The target was a HEAT repeat domain-containing protein from Micromonosporaceae.

Target sequence: MEPIEGLRAELDRLQPADFDDMHENADGVERLAAVCDELPGSADAQLWMPLLFALFERLNDVDLGSPGPAVHTLEATGSGYLPLLADSVRRKPTPLTVWMVNRVLNQHPSDRAAWMELLESVQGAPTASDEAVNDARRFLAYQRGQQPGH

Starting binder sequence: MTYEEIAEKAEEIYEKYKDSEDKEILEKVKEQLLKMKEEMKEAAEKDSSESALLAGMFSDKYFRLMIKALLKV

The predicted pose of the binder on its target:
Amino acid sequence: MEPIEGLRAELDRLQPADFDDMHENADGVERLAAVCDELPGSADAQLWMPLLFALFERLNDVDLGSPGPAVHTLEATGSGYLPLLADSVRRKPTPLTVWMVNRVLNQHPSDRAAWMELLESVQGAPTASDEAVNDARRFLAYQRGQQPGH
Amino acid sequence: MTYEEIAEKAEEIYEKYKDSEDKEILEKVKEQLLKMKEEMKEAAEKDSSESALLAGMFSDKYFRLMIKALLKV
């Protein structure tokens, strides 16, 4: 079995209850962190990064961390995750991926306008939860306020 | 509070109350931890550095450990 196949199986077994802090046996963040520790060594990043975005979209209403080990692992690729993040937000905005867009904006990207447009698009996205829409609105207001005199 | 200050406080609260059996005190601690978790998320929205990300992961660990300790009572 390819190393990445076992890690994918571990990700697929994660359920919302595993991340419910009020649930007695909630160990989801620890299990996710363990998988994330192994992902970079398991395969080329283009093979494992989609697995994390698929997880975000499947568990879109779950607190996966603040922002958590999966975001840390993706950001460690440098700029490699950025196209997949944009694609994931276009498919199904989540509170976590919307937050990741805000994290990108906080780094002052040269293509800021494109990222702002992506964040704005969340407002009208039929796949977005109410929480993701509310977060996008709050981040837009924040990012627009970062231009003194404007 | 700074992101790092929230992280230190979360550990301090866990270490102080992890063995308590007083349900009323533990409910107040739970309320405090939930407020701190929200405060941490607000701070994290403005600080996208790796050190802030790692401090957030550290804080999340102690929030979870304390909630698990509360559930034993």
């Amino acid at each position: 079995m390819e190393p990445i196949e076992g890690l994918r199986a571990e990700l697929d077994r994660l359920q919302p209850a595993d991340f419910d802090d009020m649930h007695e046996n909630a160990d989801g963040v620890e299990r996710l962190a363990a998988v994330c520790d192994e992902l970079p060594g398991s395969a080329d990043a283009q093979l494992w990064m989609p697995l994390l975005f698929a997880l975000f979209e499947r568990l879109n209403d779950v607190d996966l961390g603040s922002p958590g080990p999966a975001v840390h692992t993706l950001e460690a690729t440098g700029s490699g995750y950025l196209p997949l993040l944009a694609d994931s937000v276009r498919r199904k905005p989540t509170p976590l991926t919307v937050w990741m867009v805000n994290r990108v904006l906080n780094q002052h990207p040269s293509d800021r306008a494109a990222w702002m447009e992506l964040l704005e698009s969340v407002q009208g996205a039929p796949t977005a939860s109410d929480e993701a829409v509310n977060d996008a609105r709050r981040f837009l207001a924040y990012q627009r306020g970062q231009q003194p005199g404007h | 509070m700074t992101y790092e200050e929230i992280a230190e406080k979360a550990e301090e609260i866990y270490e102080k109350y992890k063995d308590s059996e007083d349900k009323e005190i533990l409910e107040k601690v739970k309320e405090q931890l939930l407020k701190m978790k929200e405060e941490m998320k607000e701070a994290a929205e403005k600080d996208s550095s790796e050190s802030a990300l790692l401090a957030g992961m550290f804080s999340d660990k102690y929030f979870r450990l304390m909630i698990k300790a509360l559930l034993k009572v």

All structures and binding outcomes were computational predictions, and none was measured.

## Mutant 1

The D47E/S48T/L54F/L71I mutant, modelled with the target, appeared to bind far more weakly than the starting baseline. Binder loop residue S48 had hydrogen-bonded to target R103, N106 and Q107, with D47 grazing R103. On helix 3, L54 and L71 had rested against target H72 and M22. No reliable pose remained; branching at 48 may have disturbed the loop, but no substitution was isolated.

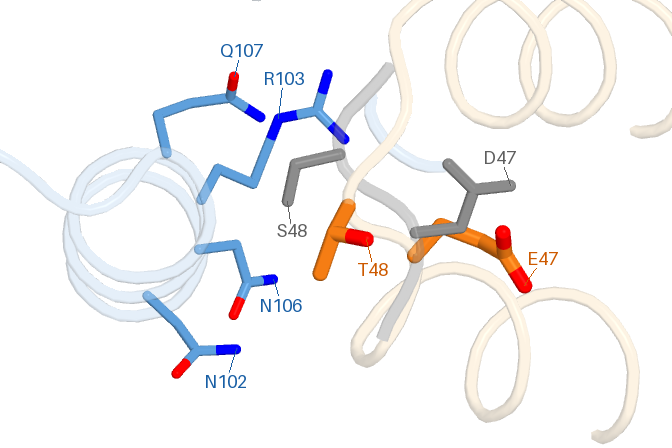
S48T and D47E near target N102, R103, N106 and Q107, with old side chains gray, new ones orange and target residues blue. Dashes in these pictures mark polar contacts in a single prediction; the description keeps to bonds found in a majority of the models.

## Mutant 2

For predicted binding, D47R was strongly detrimental. Although the loop aspartate had only brushed target R103, the mutant could not be placed reliably. A positive charge beside that arginine may have been repelled.

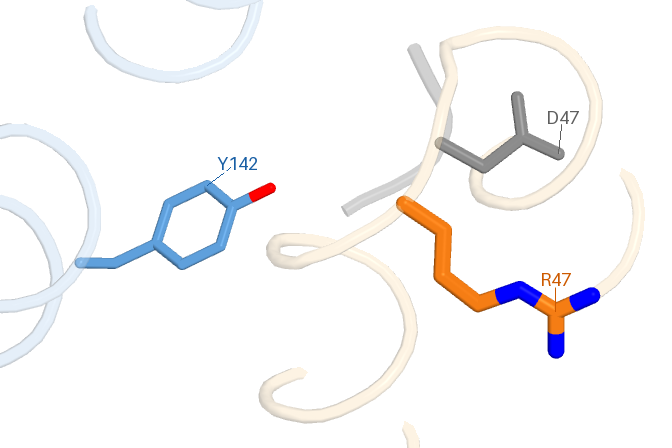
D47R with target Y142.

## Mutant 3

With M57I/F63R/I67L in place, the binder was predicted to bind better, and this became the baseline. On helix 3, R63 formed a salt bridge to target D21, where phenylalanine had made no stable contact. I57 kept methionine's packing against target G68 and H72 but not P69, and L67 still met D21. Elsewhere, binder E45 gained contact with target W99, while binder D60 lost its hydrogen bonds to target S66. The new charge pair was a plausible but unisolated contributor.

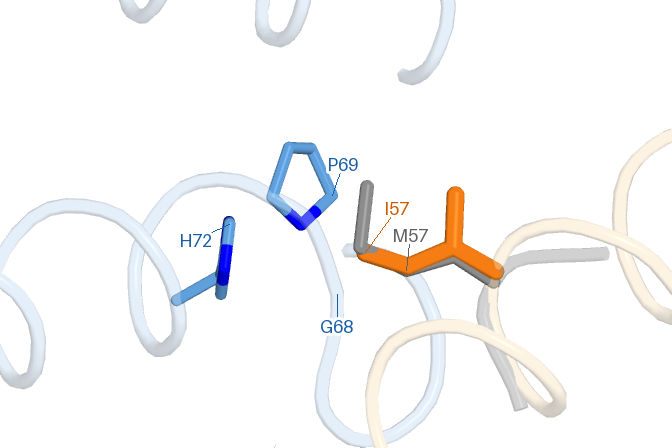
M57I with target G68, P69 and H72.

## Mutant 4

The modelled K30M/D60N/R63K/L71I mutant seemed a much weaker binder, with no dependable pose. Binder K30 (helix 2) and L71 had both contacted target M22, and D60 had skimmed target G65. Lysine at 63 retained the charge but may have paired less well with target D21; individual effects were unresolved.

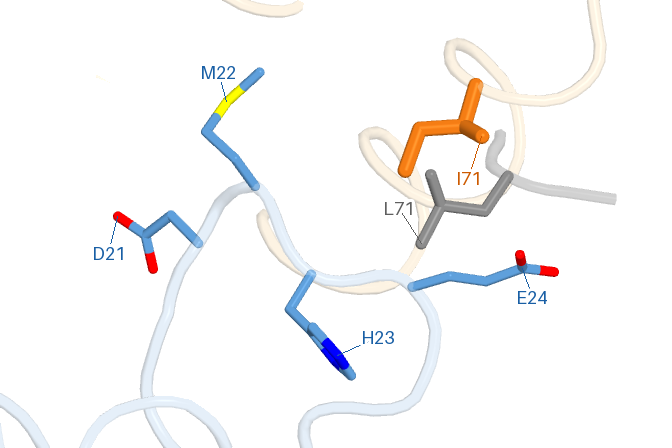
L71I with target D21, M22, H23 and E24.

## Mutant 5

A44G/E45Q/L53F/R64K was computed to be highly detrimental, leaving no credible complex. Binder A44 and E45, on helix 2, had lain against target W99, with E45 also bridging to R138. Binder L53 had fitted among target P67, V71, H72 and R103, and R64 had paired with target E30. Neutralizing the acid, loosening the helix with glycine or crowding position 53 could each have contributed.

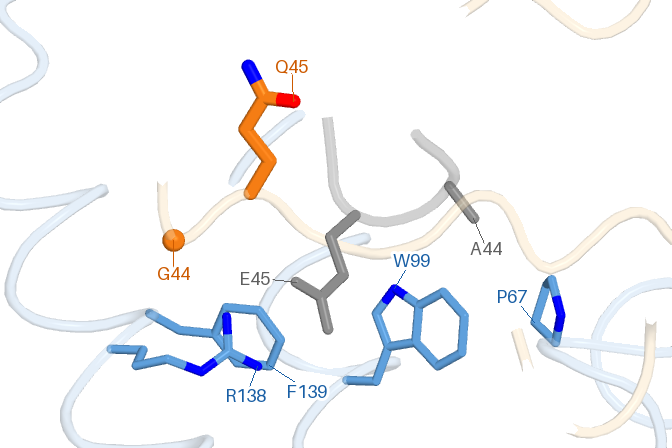
E45Q and A44G, overlaid on the baseline pose, with target P67, W99, R138 and F139.

## Mutant 6

With G56L, the binder was expected to bind far worse. The helix 3 glycine had made no lasting target contact, and the mutant had no reliable pose. Leucine may have been hard to accommodate in this baseline, but the contacts did not establish a cause.

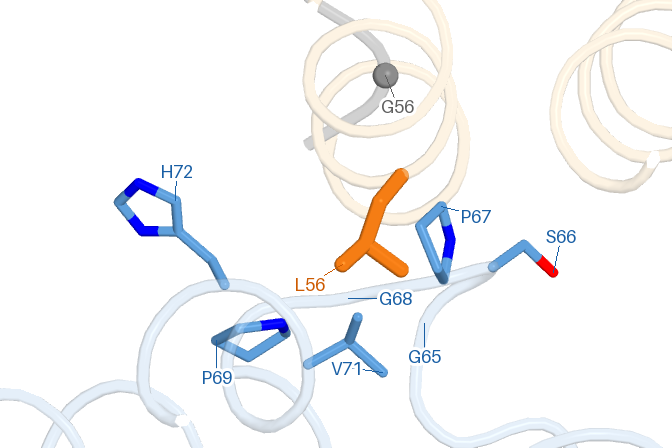
G56L, overlaid on the baseline pose, with target G65 through P69, V71 and H72.

## Mutant 7

The S59I mutant appeared a stronger binder in the model and became the baseline. Neither side chain at this helix 3 position engaged the target. Binder K41 gained contact with target S66, while binder K30, K37 and A44 lost contacts with target M22, D21 and W99, respectively. These shifts did not explain the gain, which may have arisen from packing within the binder.

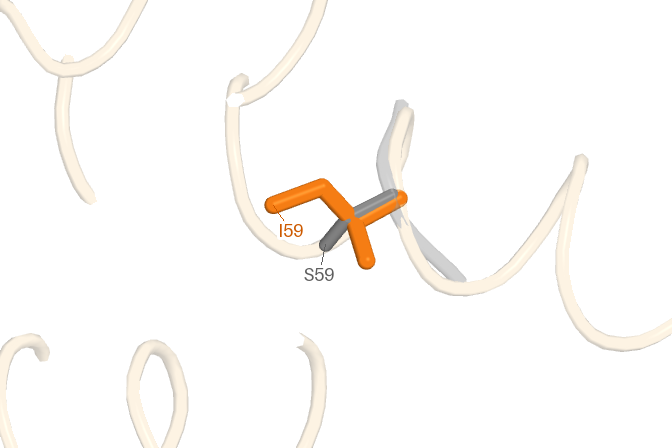
S59I, with no target residue close enough to be drawn.

## Mutant 8

For predicted binding, K30Y/L34E/E45D/G56L was beneficial, and all four substitutions were carried forward. Binder positions 30 and 34, on helix 2, lacked stable target contacts before and after. The shorter D45 preserved the salt bridge to target R138, packing on F139 and backbone hydrogen bonds to N102 and N106, and it now hydrogen-bonded to W99 instead of packing against it.

Binder L56 added contacts with target S66 and P67. Binder K37 gained a hydrogen bond to S66, and L53 gained packing against target W99 and R103. Binder K41 left S66, and K68 lost its salt bridge to target E30. Because G56L alone had scored poorly on an earlier baseline, its effect probably depended on the surrounding sequence.

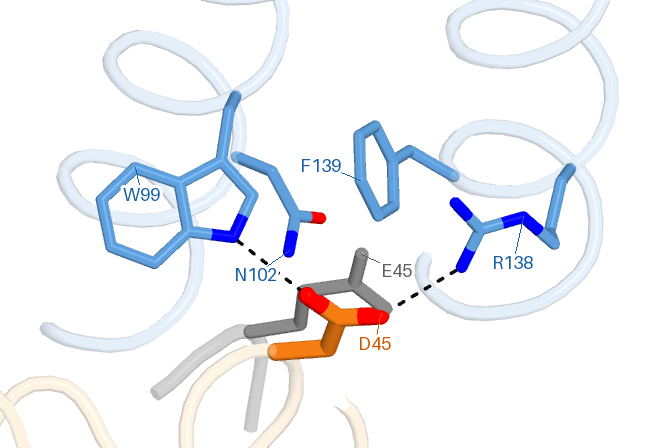
E45D with target W99, N102, R138 and F139.

## Mutant 9

With S49Q/L56V/R63H/L67E, modelled binding was far worse and no trustworthy pose emerged. Binder loop residue S49 had only grazed target R103, whereas L56 had covered target S66 and P67. Binder R63 and L67 had both met target D21, so removing a positive charge and adding a negative one there was a possible cause, as was the shorter reach of valine.

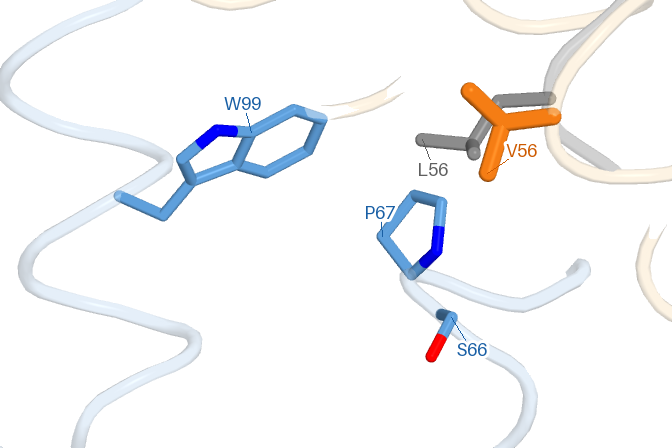
L56V, overlaid on the baseline pose, with target S66, P67 and W99.

## Mutant 10

The modelled K41R/S48R/E50R/R64I mutant seemed a far weaker binder and lacked a reliable pose. Binder K41, on helix 2, had rested on target W99. S48 had hydrogen-bonded to target R103 and N106, E50 to target H72, and R64 had bridged to target E30. Arginine at 48 may have clashed with R103 in size and charge, while isoleucine could not form the salt bridge.

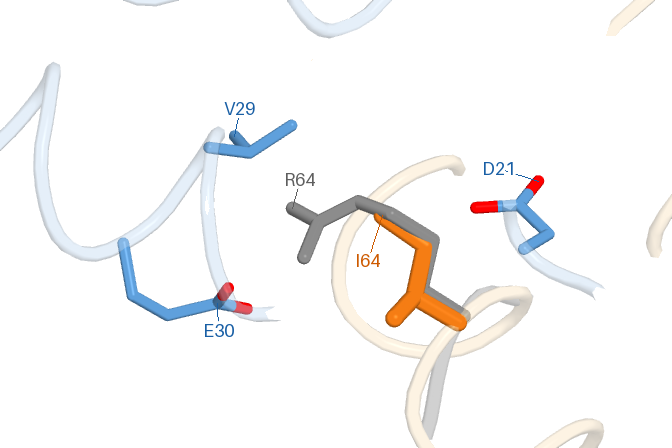
R64I, overlaid on the baseline pose, with target D21, V29 and E30.

## Mutant 11

For predicted binding, K41R alone was roughly neutral, and the baseline was retained. Lysine had lain against target W99, close to the like-charged R138, whereas arginine only brushed target S66. That packing therefore seemed dispensable, and K41R alone was unlikely to account for the preceding result.

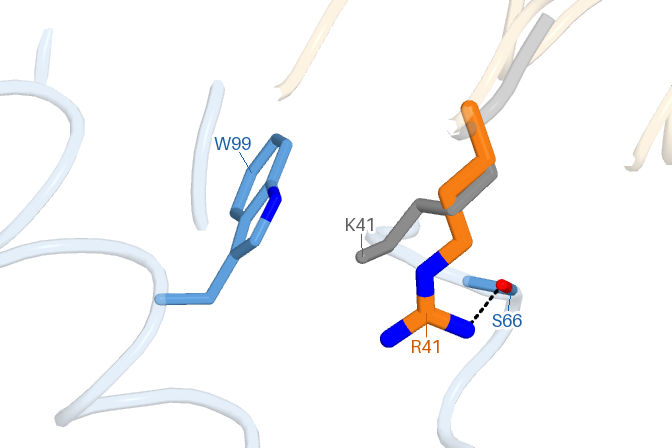
K41R with target S66 and W99.

## Mutant 12

With K41R/K46R/I57Q/R63P, the binder was predicted to bind much worse, with no dependable placement. Binder K41, K46 and I57 had contacted target W99, Y142 and G68, respectively. Proline at 63 removed the charge that paired with target D21 and may have distorted helix 3, although its effect was not isolated.

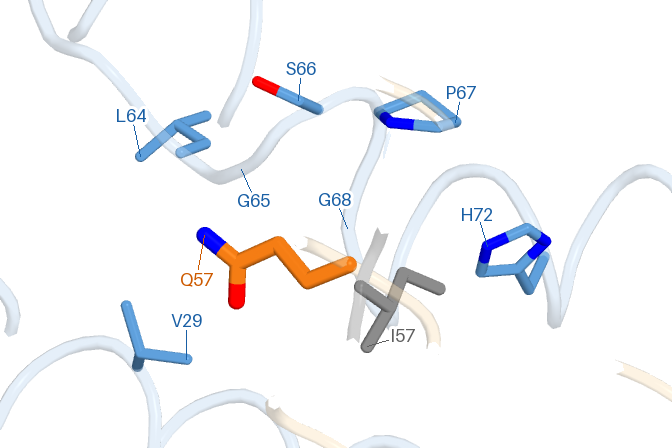
I57Q with target V29, L64 through G68, and H72.

## Mutant 13

The D45K/E50F/L53Y mutant appeared far weaker in modelling and yielded no credible complex. Lysine replaced the acid paired with target R138, inviting repulsion. Phenylalanine could not reproduce binder E50's hydrogen bond to target H72, and tyrosine may have overfilled the space L53 had occupied among target P67, H72, W99 and R103.

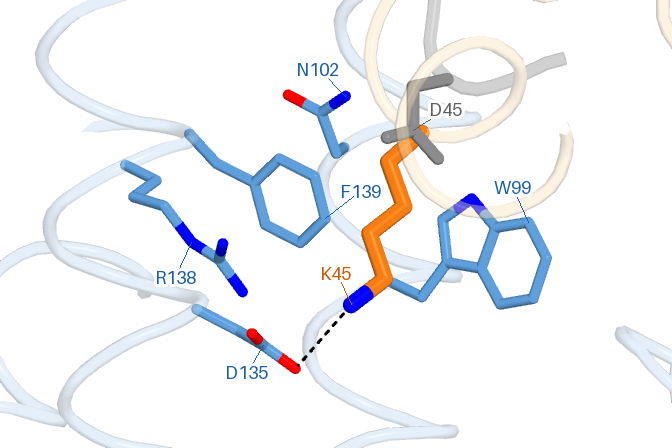
D45K with target W99, N102, D135, R138 and F139.

## Mutant 14

D47N/E50F/L56F was predicted to be severely detrimental, again without a reliable pose. Binder D47 had lightly touched target R103 and N106. Losing its charge, losing the E50 hydrogen bond to target H72, or enlarging L56 against target S66 and P67 could each have mattered.

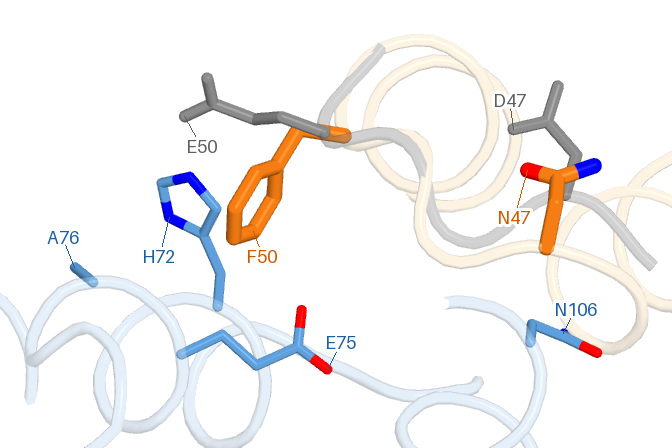
E50F and D47N, overlaid on the baseline pose, with target H72, E75, A76 and N106.

## Mutant 15

With K41E, the binder was expected to bind worse. Glutamate removed the like-charge pairing with target R138 and hydrogen-bonded to target S66, but no longer packed against W99. Arginine had also lost that packing without penalty, so the contacts did not explain the decline. A positive charge here may simply have been preferable.

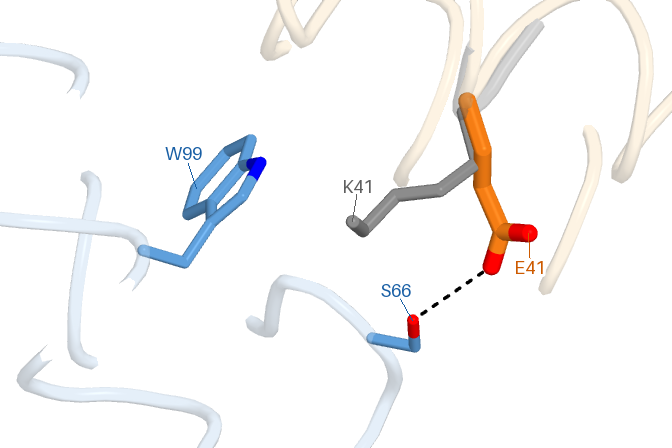
K41E with target S66 and W99.

## Mutant 16

The modelled D45I mutant seemed a weaker binder. Isoleucine kept the backbone hydrogen bonds to target N102 and N106 and packed against F139 and Y142, but lost the R138 salt bridge and W99 hydrogen bond. Binder S48 also lost contact with target Q107. Hydrophobic packing apparently did not compensate for the acid's polar interactions.

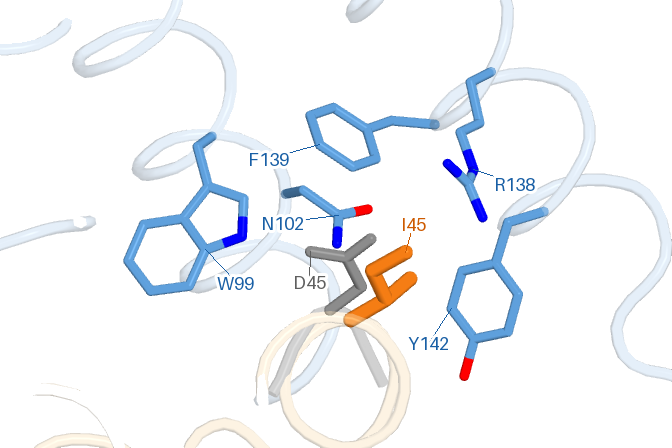
D45I with target W99, N102, R138, F139 and Y142.

## Design preferences

Mutant 8 was the best design overall, with a confidently modelled interface and far better predicted binding than the start. It carried K30Y/L34E/E45D/G56L/M57I/S59I/F63R/I67L.

Final binder sequence: MTYEEIAEKAEEIYEKYKDSEDKEILEKVYEQLEKMKEEMKEAADKDSSESALLALIFIDKYRRLMLKALLKV

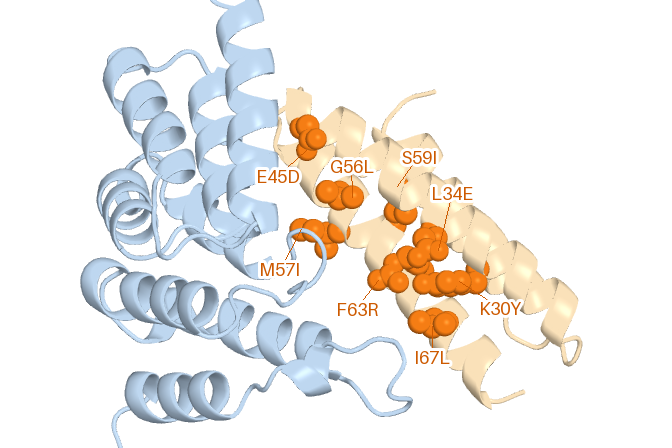
The final complex, with the target pale blue, the binder pale orange and side chains that differ from the start as orange spheres.

The predictions favored an acid at binder position 45, facing target R138 and W99, and a small hydrogen-bonding serine at 48, against target R103 and N106. On helix 3, they favored glutamate at 50 for target H72, and aliphatic residues at 53, 54, 56 and 57 along target S66 through G68 and H72. Arginines at 63 and 64 complemented target D21 and E30, with leucines at 67 and 71 against target D21 and M22. Lysine at 37 paired with target D63, and isoleucine at 59 helped without direct contact.

Single substitutions argued against arginine at 47, glutamate at 41 and isoleucine at 45, and leucine at 56 was favored only in the later sequence context. Combined substitutions suggested, less certainly, avoiding aromatics at 50, 53, 54 and 56, larger residues at 48, and replacement of either arginine at 63 or 64.